Side-chain replacements in a minibinder against aspartate carbamoyltransferase

The starting design was a 93-residue minibinder whose three helices lay against a largely helical surface of its target, aspartate carbamoyltransferase. All structures and binding effects were computed, not measured, and may be mistaken.

Target sequence: MLNAGDGANQHPTQTLLDLFTIQETQGRLENLNIAMVGDLKYGRTVHSLTQALAKFNGNRFFFIAPDALAMPQYILDMLDEKSIPWSLHASIEEVMGNVDILYMTRVQKERLDPSEYANVKAQFVLRASDLEGARDNMKVLHPLPRIDEITTDVDKTPHAWYFQQAGNGIFARQALLALVLNRELAL

Starting design: MNRFERLFDYMVNTDDEEVRELIKAFLEALRKASAINVELRAARARARARGGGRPSRADREEDERIEARLRKALRHTGRIYRKLFRLVERRLQ

Predicted structure:
């Protein structure tokens, strides 16, 4: 699975597709405030995306995760080496008014004790009411599928972009395949 | 990791500003092509709703016009893609 991994393996294809969607929605890859929410320990997609976004000037990161699923130290060390600001937060509410991109991930029940999982449901679920203070340009991304970390009332808001993100992935992969197969014409 | 994955991994992790600028140009070209594709799908959906499955002459002409724009946009995207890929391959040598 794209979001399931056995370590720090990167997902460069998904990362490119997410950069596509971020540029589509924000008009830039620089000077963005980005929140990463959920399984930051095993989420290969968020590791790769954080590293990729760190290469563009002026980005800032907010990390929201259960303690057991915190962002690995090697990512934090990389951000520090580049003097890229990051901070840890207990909830999505703490950052909502300050972010351009809210990147949500699924937290697998099997990766937490039952009491930790109950806490995740209480703290890390995005509801439409949480979006009241959001910037007009803010978009919610999720590499899908979701379970209950984004409630369905979010789907109808202008902030919900994860279905468009998925459609972008289909088109982009098809376009890349066509370019590879049509070397003489599309190249 | 296969060859394509290695090249894409380099592209998204590089400190090389020339590569990053080409990535942005490629993503913008792809965004423009994607927008035309959305327009094409919408036009086809409207034609299906009107004709019950058989497009009119006007519907076919609209479809052909939008398809031509999409092919042009994908050809432009392909030119940027080739430039990007060649640069990345040189960097990996």
């Amino acid at each position: 699975m794209l979001n399931a991994g056995d370590g720090a393996n990167q997902h460069p294809t998904q990362t490119l597709l997410d950069l596509f969607t971020i540029q589509e929605t924000q008009g830039r890859l620089e000077n963005l405030n980005i929140a990463m929410v959920g399984d930051l320990k095993y989420g290969r997609t968020v590791h790769s995306l954080t590293q990729a976004l760190a290469k563009f000037n002026g980005n800032r990161f907010f990390f929201i995760a259960p303690d057991a699923l915190a962002m690995p130290q090697y990512i934090l060390d990389m951000l520090d080496e580049k003097s890229i600001p990051w901070s840890l937060h207990a909830s999505i509410e703490e950052v909502m008014g300050n972010v351009d991109i809210l990147y949500m991930t699924r937290v697998q029940k099997e990766r937490l004790d039952p009491s930790e999982y109950a806490n995740v449901k209480a703290q890390f679920v995005l509801r439409a009411s949480d979006l009241e203070g959001a910037r007009d340009n803010m978009k919610v991304l999720h590499p899908l599928p979701r379970i209950d970390e984004i409630t369905t009332d979010v789907d109808k808001t202008p902030h919900a972009w994860y279905f468009q993100q998925a459609g972008n992935g289909i088109f982009a992969r098809q376009a890349l395949l066509a370019l590879v197969l049509n070397r003489e014409l599309a190249l | 990791m296969n060859r394509f994955e290695r090249l894409f991994d380099y592209m998204v992790n590089t400190d090389d500003e020339e590569v990053r600028e080409l990535i942005k140009a490629f993503l913008e070209a792809l965004r423009k092509a994607s927008a035309i594709n959305v327009e094409l799908r919408a036009a086809r959906a409207r034609a299906r709703a009107r004709g019950g499955g058989r497009p009119s002459r006007a519907d076919r002409e609209e479809d052909e016009r939008i398809e031509a724009r999409l092919r042009k946009a994908l050809r432009h995207t392909g030119r940027i893609y080739r430039k990007l890929f060649r640069l990345v391959e040189r960097r990996l040598q």

The binder's first helix covered target Pro12 and Leu16, its second ran across target Phe20 and Phe171, and its third rested Tyr81 against target Leu176 and Leu179. Beside this nonpolar surface, binder Asn13, Asp15, Arg20 and Lys24 made polar contacts in the region of target Glu30, Lys55 and Lys82.

1. The first mutant changed binder glutamate 67 to lysine, at a third-helix position without lasting target contact. Predicted recognition of the target was better, and the replacement was carried forward. Lys67 lay against target Leu187, whose backbone also gained a hydrogen bond from binder Arg44. Lysine may have suited this end of the target chain better than an acidic side chain.

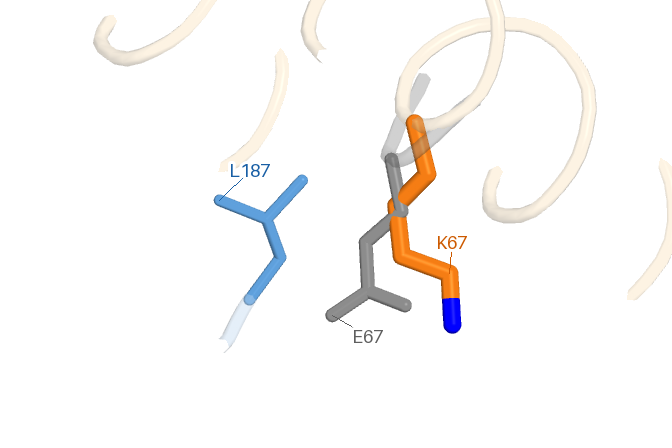
Glutamate 67 to lysine beside target Leu187, with the old side chain gray, the new one orange and the target blue. Each close-up shows one of several predicted models, with close polar atoms joined by dashes; the text goes by what most predictions agree on, which may be fewer bonds.

2. Binder glycine 78 to isoleucine was combined with tyrosine 81 to arginine in the third helix. Gly78 had grazed target Leu179, while Tyr81 had covered target Leu176 and Leu179. In modelled binding, the mutant underperformed the best design so far. Both new residues met Leu179, and Arg81 hydrogen-bonded to its backbone but missed Leu176. An aromatic ring probably suited these leucines better, although neither replacement was tested alone.

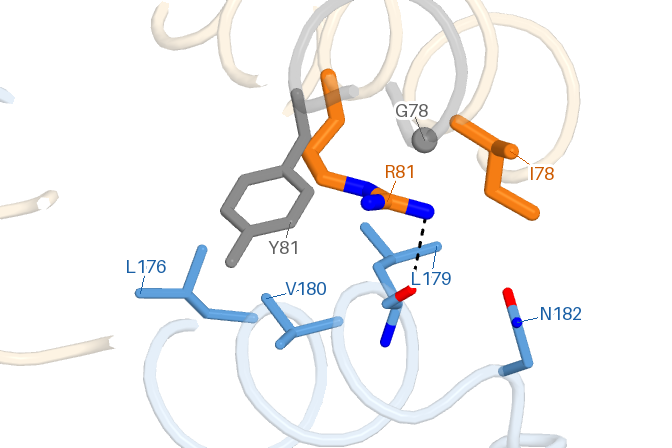
Tyrosine 81 to arginine and glycine 78 to isoleucine, near target Leu176 and Leu179.

3. Binder phenylalanine 8 to tyrosine was paired with arginine 71 to aspartate. Phe8, in the first helix, had contacted target Pro12 and Thr15; Arg71, in the third, had brushed target Leu187. The computed verdict was a loss. Tyr8 shifted to target Thr13 and Leu16, Asp71 made no persistent contact, and binder Arg44 and Lys67 lost Leu187. Either the added hydroxyl or the charge reversal could have been responsible.

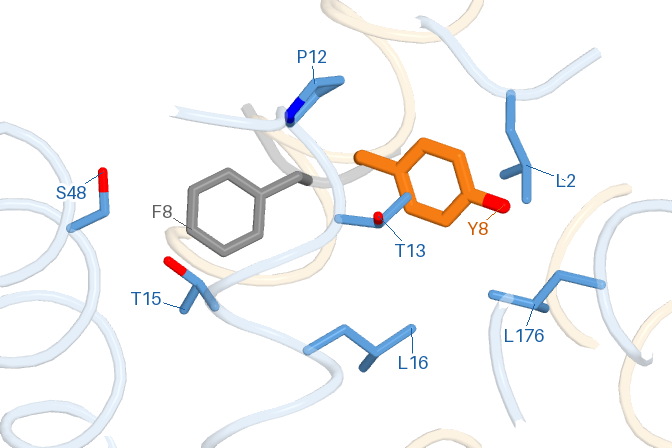
Phenylalanine 8 to tyrosine, among target Pro12, Thr13, Thr15 and Leu16.

4. This mutant changed binder phenylalanine 4 to threonine and arginine 20 to lysine. Phe4, in the first helix, had touched target Pro12, Thr13 and Leu176. Arg20, in the second, had lain against target Lys55 and Phe56 and hydrogen-bonded to the Lys55 backbone. Introducing the pair raised predicted affinity, and both were retained. Thr4 met target Val180, while Lys20 reproduced the arginine's contacts. The gain could not be assigned to either replacement.

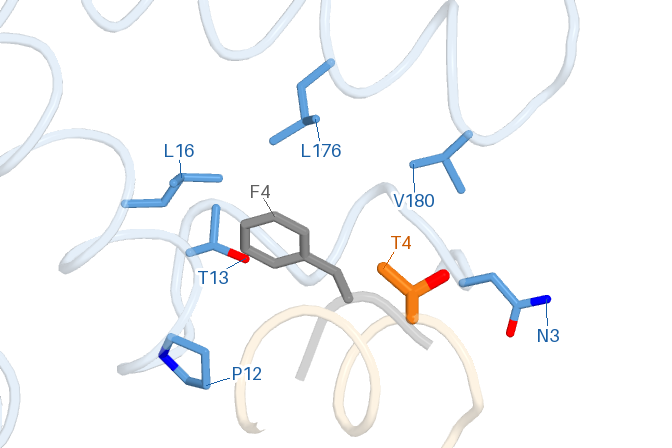
Phenylalanine 4 to threonine, with target Pro12, Thr13, Leu176 and Val180.

5. Binder lysine 24 to histidine altered a second-helix residue that had formed a salt bridge with target Glu30, touched target Phe56 and hydrogen-bonded through its own backbone to target Gln23. Predicted binding was greatly diminished. His24 contacted target Leu29 and Phe56, but the Gln23 bond was gone and a hydrogen bond replaced the salt bridge. A shorter, mostly neutral side chain was probably a poor partner for Glu30.

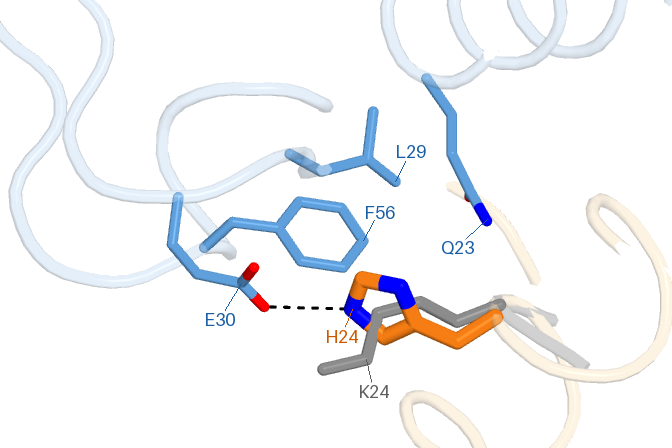
Lysine 24 to histidine, with target Gln23, Leu29, Glu30 and Phe56.

6. Binder lysine 20 to methionine exchanged the side chain that had bonded to the backbone of target Lys55 and rested against Lys55 and its neighbor Phe56. Modelled recognition of the target was far poorer. Met20 still touched both residues but made no hydrogen bond. Because methionine roughly matches lysine in size, the missing charged amino group was the likely cause.

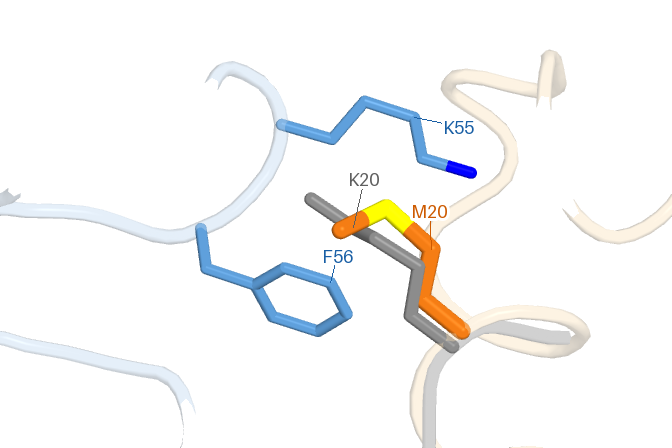
Lysine 20 to methionine, beside target Lys55 and Phe56.

7. Binder asparagine 13 to glutamine accompanied aspartate 15 to histidine. The Asn13 backbone had hydrogen-bonded to target Lys55, and Asp15, in the following loop, had formed salt bridges with target Lys55 and Lys82. Predicted binding fell far short of the best design so far. Gln13 only skimmed Lys55, while His15 touched both lysines and hydrogen-bonded to Lys82. Losing the negative charge plausibly mattered, though the two replacements were not separated.

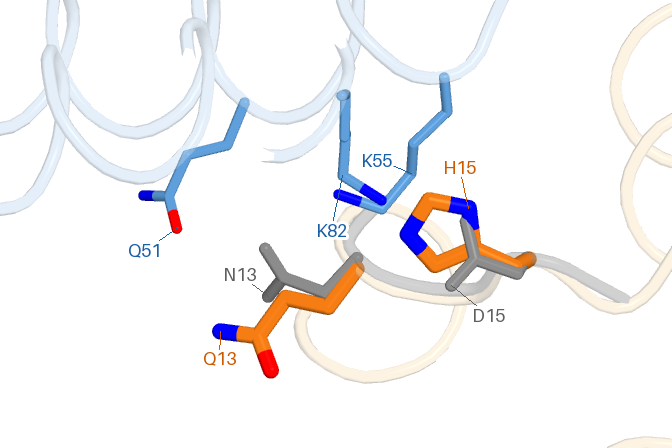
Aspartate 15 to histidine and asparagine 13 to glutamine, near target Gln51, Lys55 and Lys82.

8. Binder isoleucine 23 to leucine reshaped a second-helix residue in marginal contact with target Leu16. The computed result was a gain, and the replacement was carried forward. Leu23 itself remained peripheral. Elsewhere, binder Asp9, Val12 and Lys24 gained contacts with target Pro12, Leu19 and Leu29, respectively, while binder Met11 and Leu27 lost Leu16. The helices may have settled differently, but the local contacts did not explain the gain.

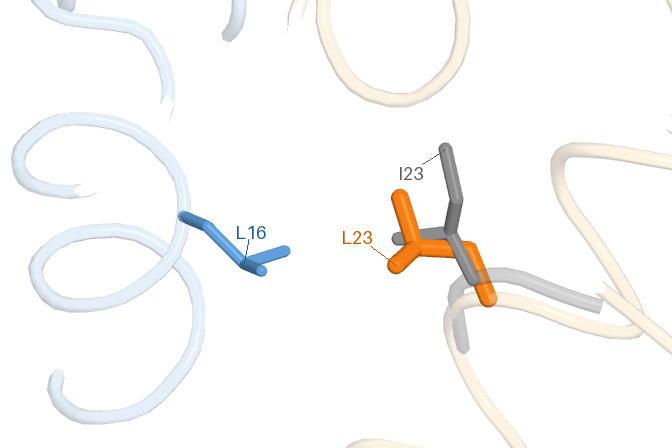
Isoleucine 23 to leucine, near target Leu16.

9. Binder leucine 27 to proline was combined with leucine 70 to glutamate. Leu27 had sat against target Leu19 and Phe20, and Leu70 against target Leu187. Introducing the pair sharply lowered expected affinity, and the binder could not be placed reliably on the target. Proline may have disrupted the second helix, and glutamate put a charge at a nonpolar contact, but their separate effects remained unknown.

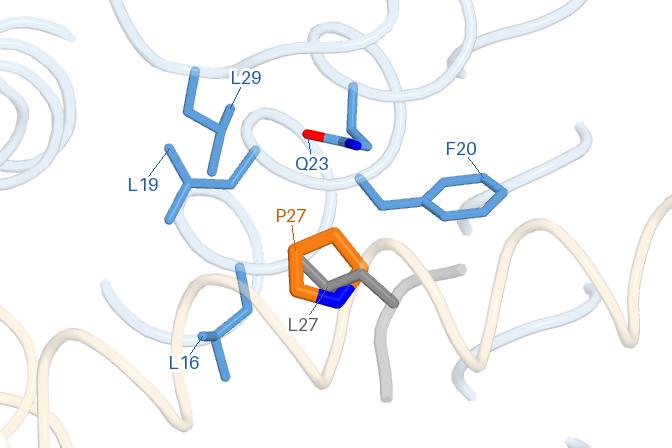
Leucine 27 to proline, with target Leu16, Leu19 and Phe20.

10. Binder glutamate 5 to alanine and aspartate 9 to alanine removed two charges from the first helix. Both residues had touched target Pro12, Glu5 only faintly. Predicted binding was essentially preserved, and the pair was not adopted. Each alanine met Pro12 much as its predecessor had, suggesting that these contacts did not need acidic groups.

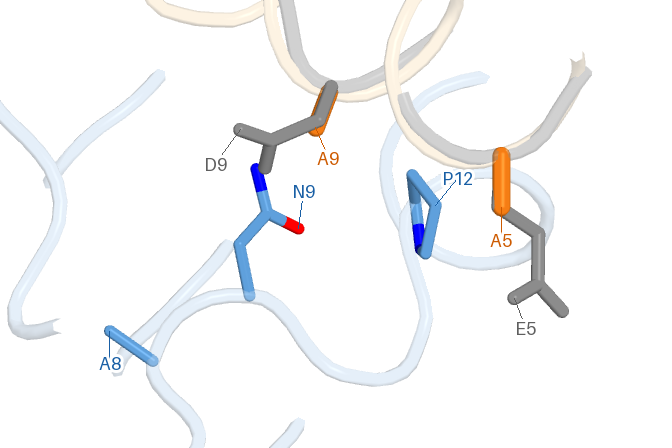
Aspartate 9 to alanine and glutamate 5 to alanine, near target Ala8, Asn9 and Pro12.

11. Binder lysine 20 to aspartate was paired with glycine 78 to methionine. Lys20 had bonded to the target Lys55 backbone and touched target Phe56; Gly78 had just reached target Leu179. Predicted recognition was much poorer. Met78 lay against Leu179, and Asp20 formed a salt bridge with Lys55, but the hydrogen bonds linking binder positions 13 and 20 to that lysine disappeared. The new charge pair apparently could not compensate, although Met78 may also have contributed.

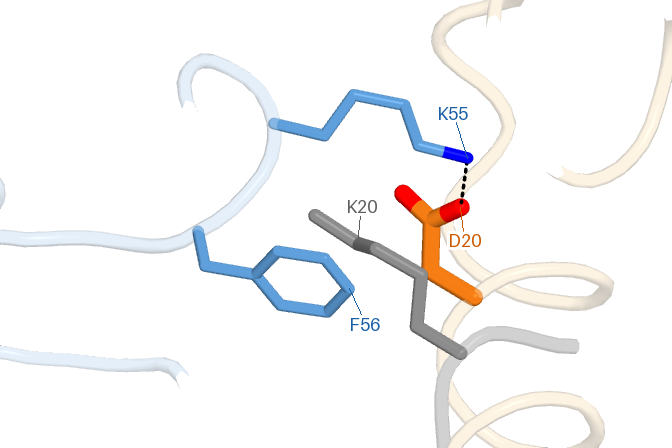
Lysine 20 to aspartate, beside target Lys55 and Phe56.

12. Binder leucine 70 to valine shortened a third-helix side chain that had rested on target Leu187. Modelled binding paralleled that of the best design so far, which stayed unchanged. Val70 kept this contact, and both it and binder Leu74 reached target Phe171. The position seemed to tolerate a smaller nonpolar residue, with no evident benefit from the added contacts.

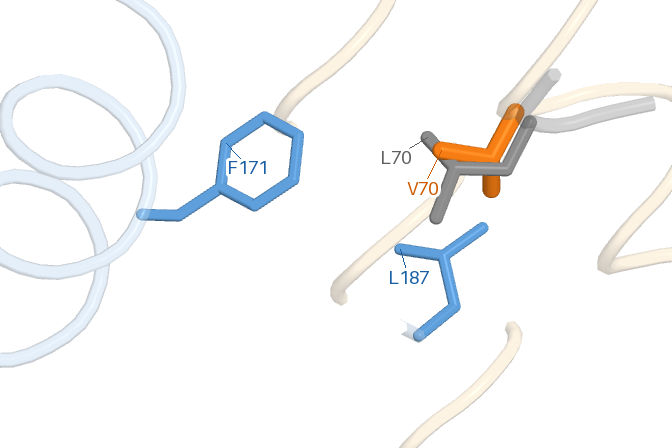
Leucine 70 to valine, with target Phe171 and Leu187.

13. Binder lysine 20 to isoleucine placed a branched side chain where lysine had contacted target Phe56 and the backbone of target Lys55. The computed verdict was a large loss. Ile20 retained Phe56 but lacked the hydrogen bond, and binder Lys24 lost close contact with target Leu29 and Glu30. As with methionine, nonpolar contact alone appeared insufficient.

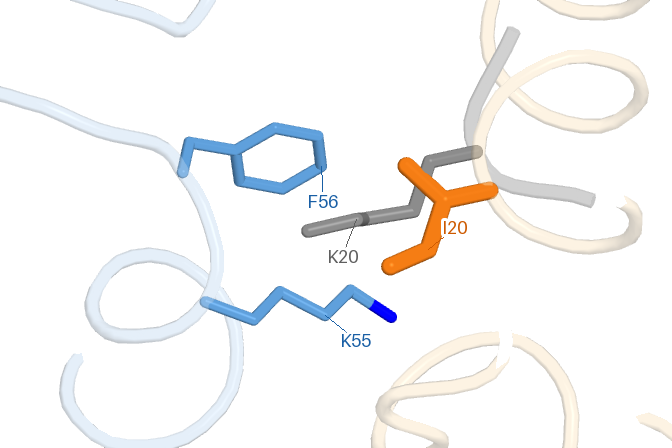
Lysine 20 to isoleucine, beside target Lys55 and Phe56.

14. Binder aspartate 9 to glutamine accompanied lysine 20 to glutamate. Asp9 had touched target Pro12, and Lys20 had engaged target Lys55 and Phe56. Introducing both greatly lowered predicted affinity. Gln9 scarcely reached Pro12, Glu20 only brushed Lys55, and binder Lys24 lost its bond to target Gln23. Position 20 was the likelier cause, since a carboxylate cannot donate a hydrogen bond to a backbone carbonyl, but Gln9 could not be excluded.

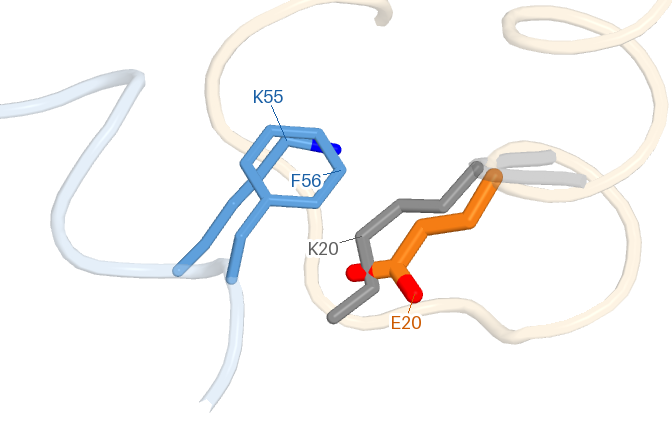
Lysine 20 to glutamate, beside target Lys55 and Phe56.

15. Binder leucine 74 to isoleucine moved the branch point of a third-helix side chain lying against target Leu185. Computed binding was diminished. Ile74 still met Leu185, so the contacts offered no explanation. Isoleucine's weaker preference for helices may have played a part.

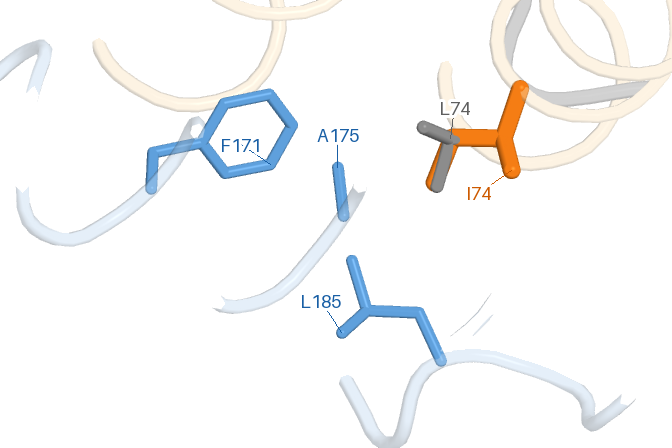
Leucine 74 to isoleucine, with target Phe171, Ala175 and Leu185.

16. Binder serine 34 to alanine removed a hydroxyl from a second-helix residue touching target Phe171. Predicted recognition was essentially intact, and the replacement was not retained. Ala34 kept the contact, suggesting that the hydroxyl was dispensable. Among the shifts elsewhere, binder Asp15 lost its salt bridge to target Lys82 and binder Leu27 regained target Leu16.

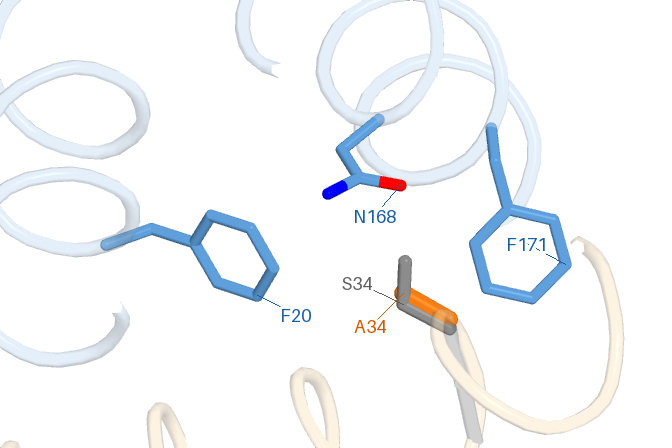
Serine 34 to alanine, with target Phe20, Asn168 and Phe171.

The best design overall was mutant 8, which carried phenylalanine 4 to threonine, arginine 20 to lysine, isoleucine 23 to leucine and glutamate 67 to lysine. It was predicted to bind far better than the starting design, and its interface was modelled with confidence.

Final design: MNRTERLFDYMVNTDDEEVKELLKAFLEALRKASAINVELRAARARARARGGGRPSRADREEDERIKARLRKALRHTGRIYRKLFRLVERRLQ

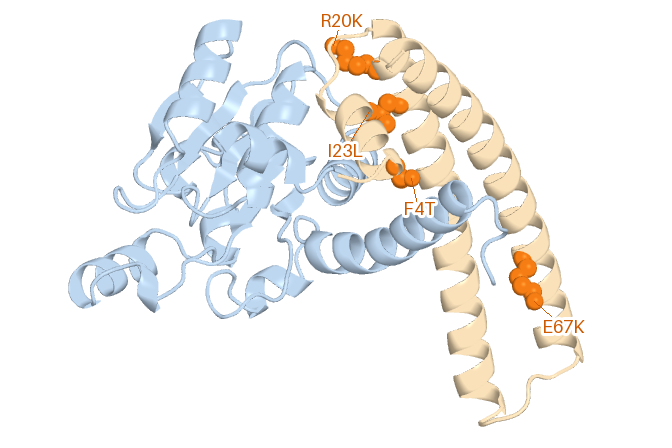
The whole final complex, with the target pale blue, the binder pale orange and the side chains that differ from the start as orange spheres.

The predictions most clearly favored two long, positively charged binder residues: one at position 20 to donate a hydrogen bond to the target Lys55 backbone, and lysine at 24 to pair with target Glu30. They also favored binder Lys67 beside target Leu187, and leucine over isoleucine at binder positions 23 and 74. Paired replacements gave less direct support for binder Asp15 near target Lys55, and for binder Phe8, Leu27 and Tyr81 on the nonpolar surface. Binder positions 5, 9 and 34 tolerated alanine, and position 70 tolerated valine. The predictions disfavored nonpolar residues at binder position 20 and histidine at 24, as well as double mutants containing an acid at 20, proline at 27 with glutamate at 70, or a bulky residue at 78.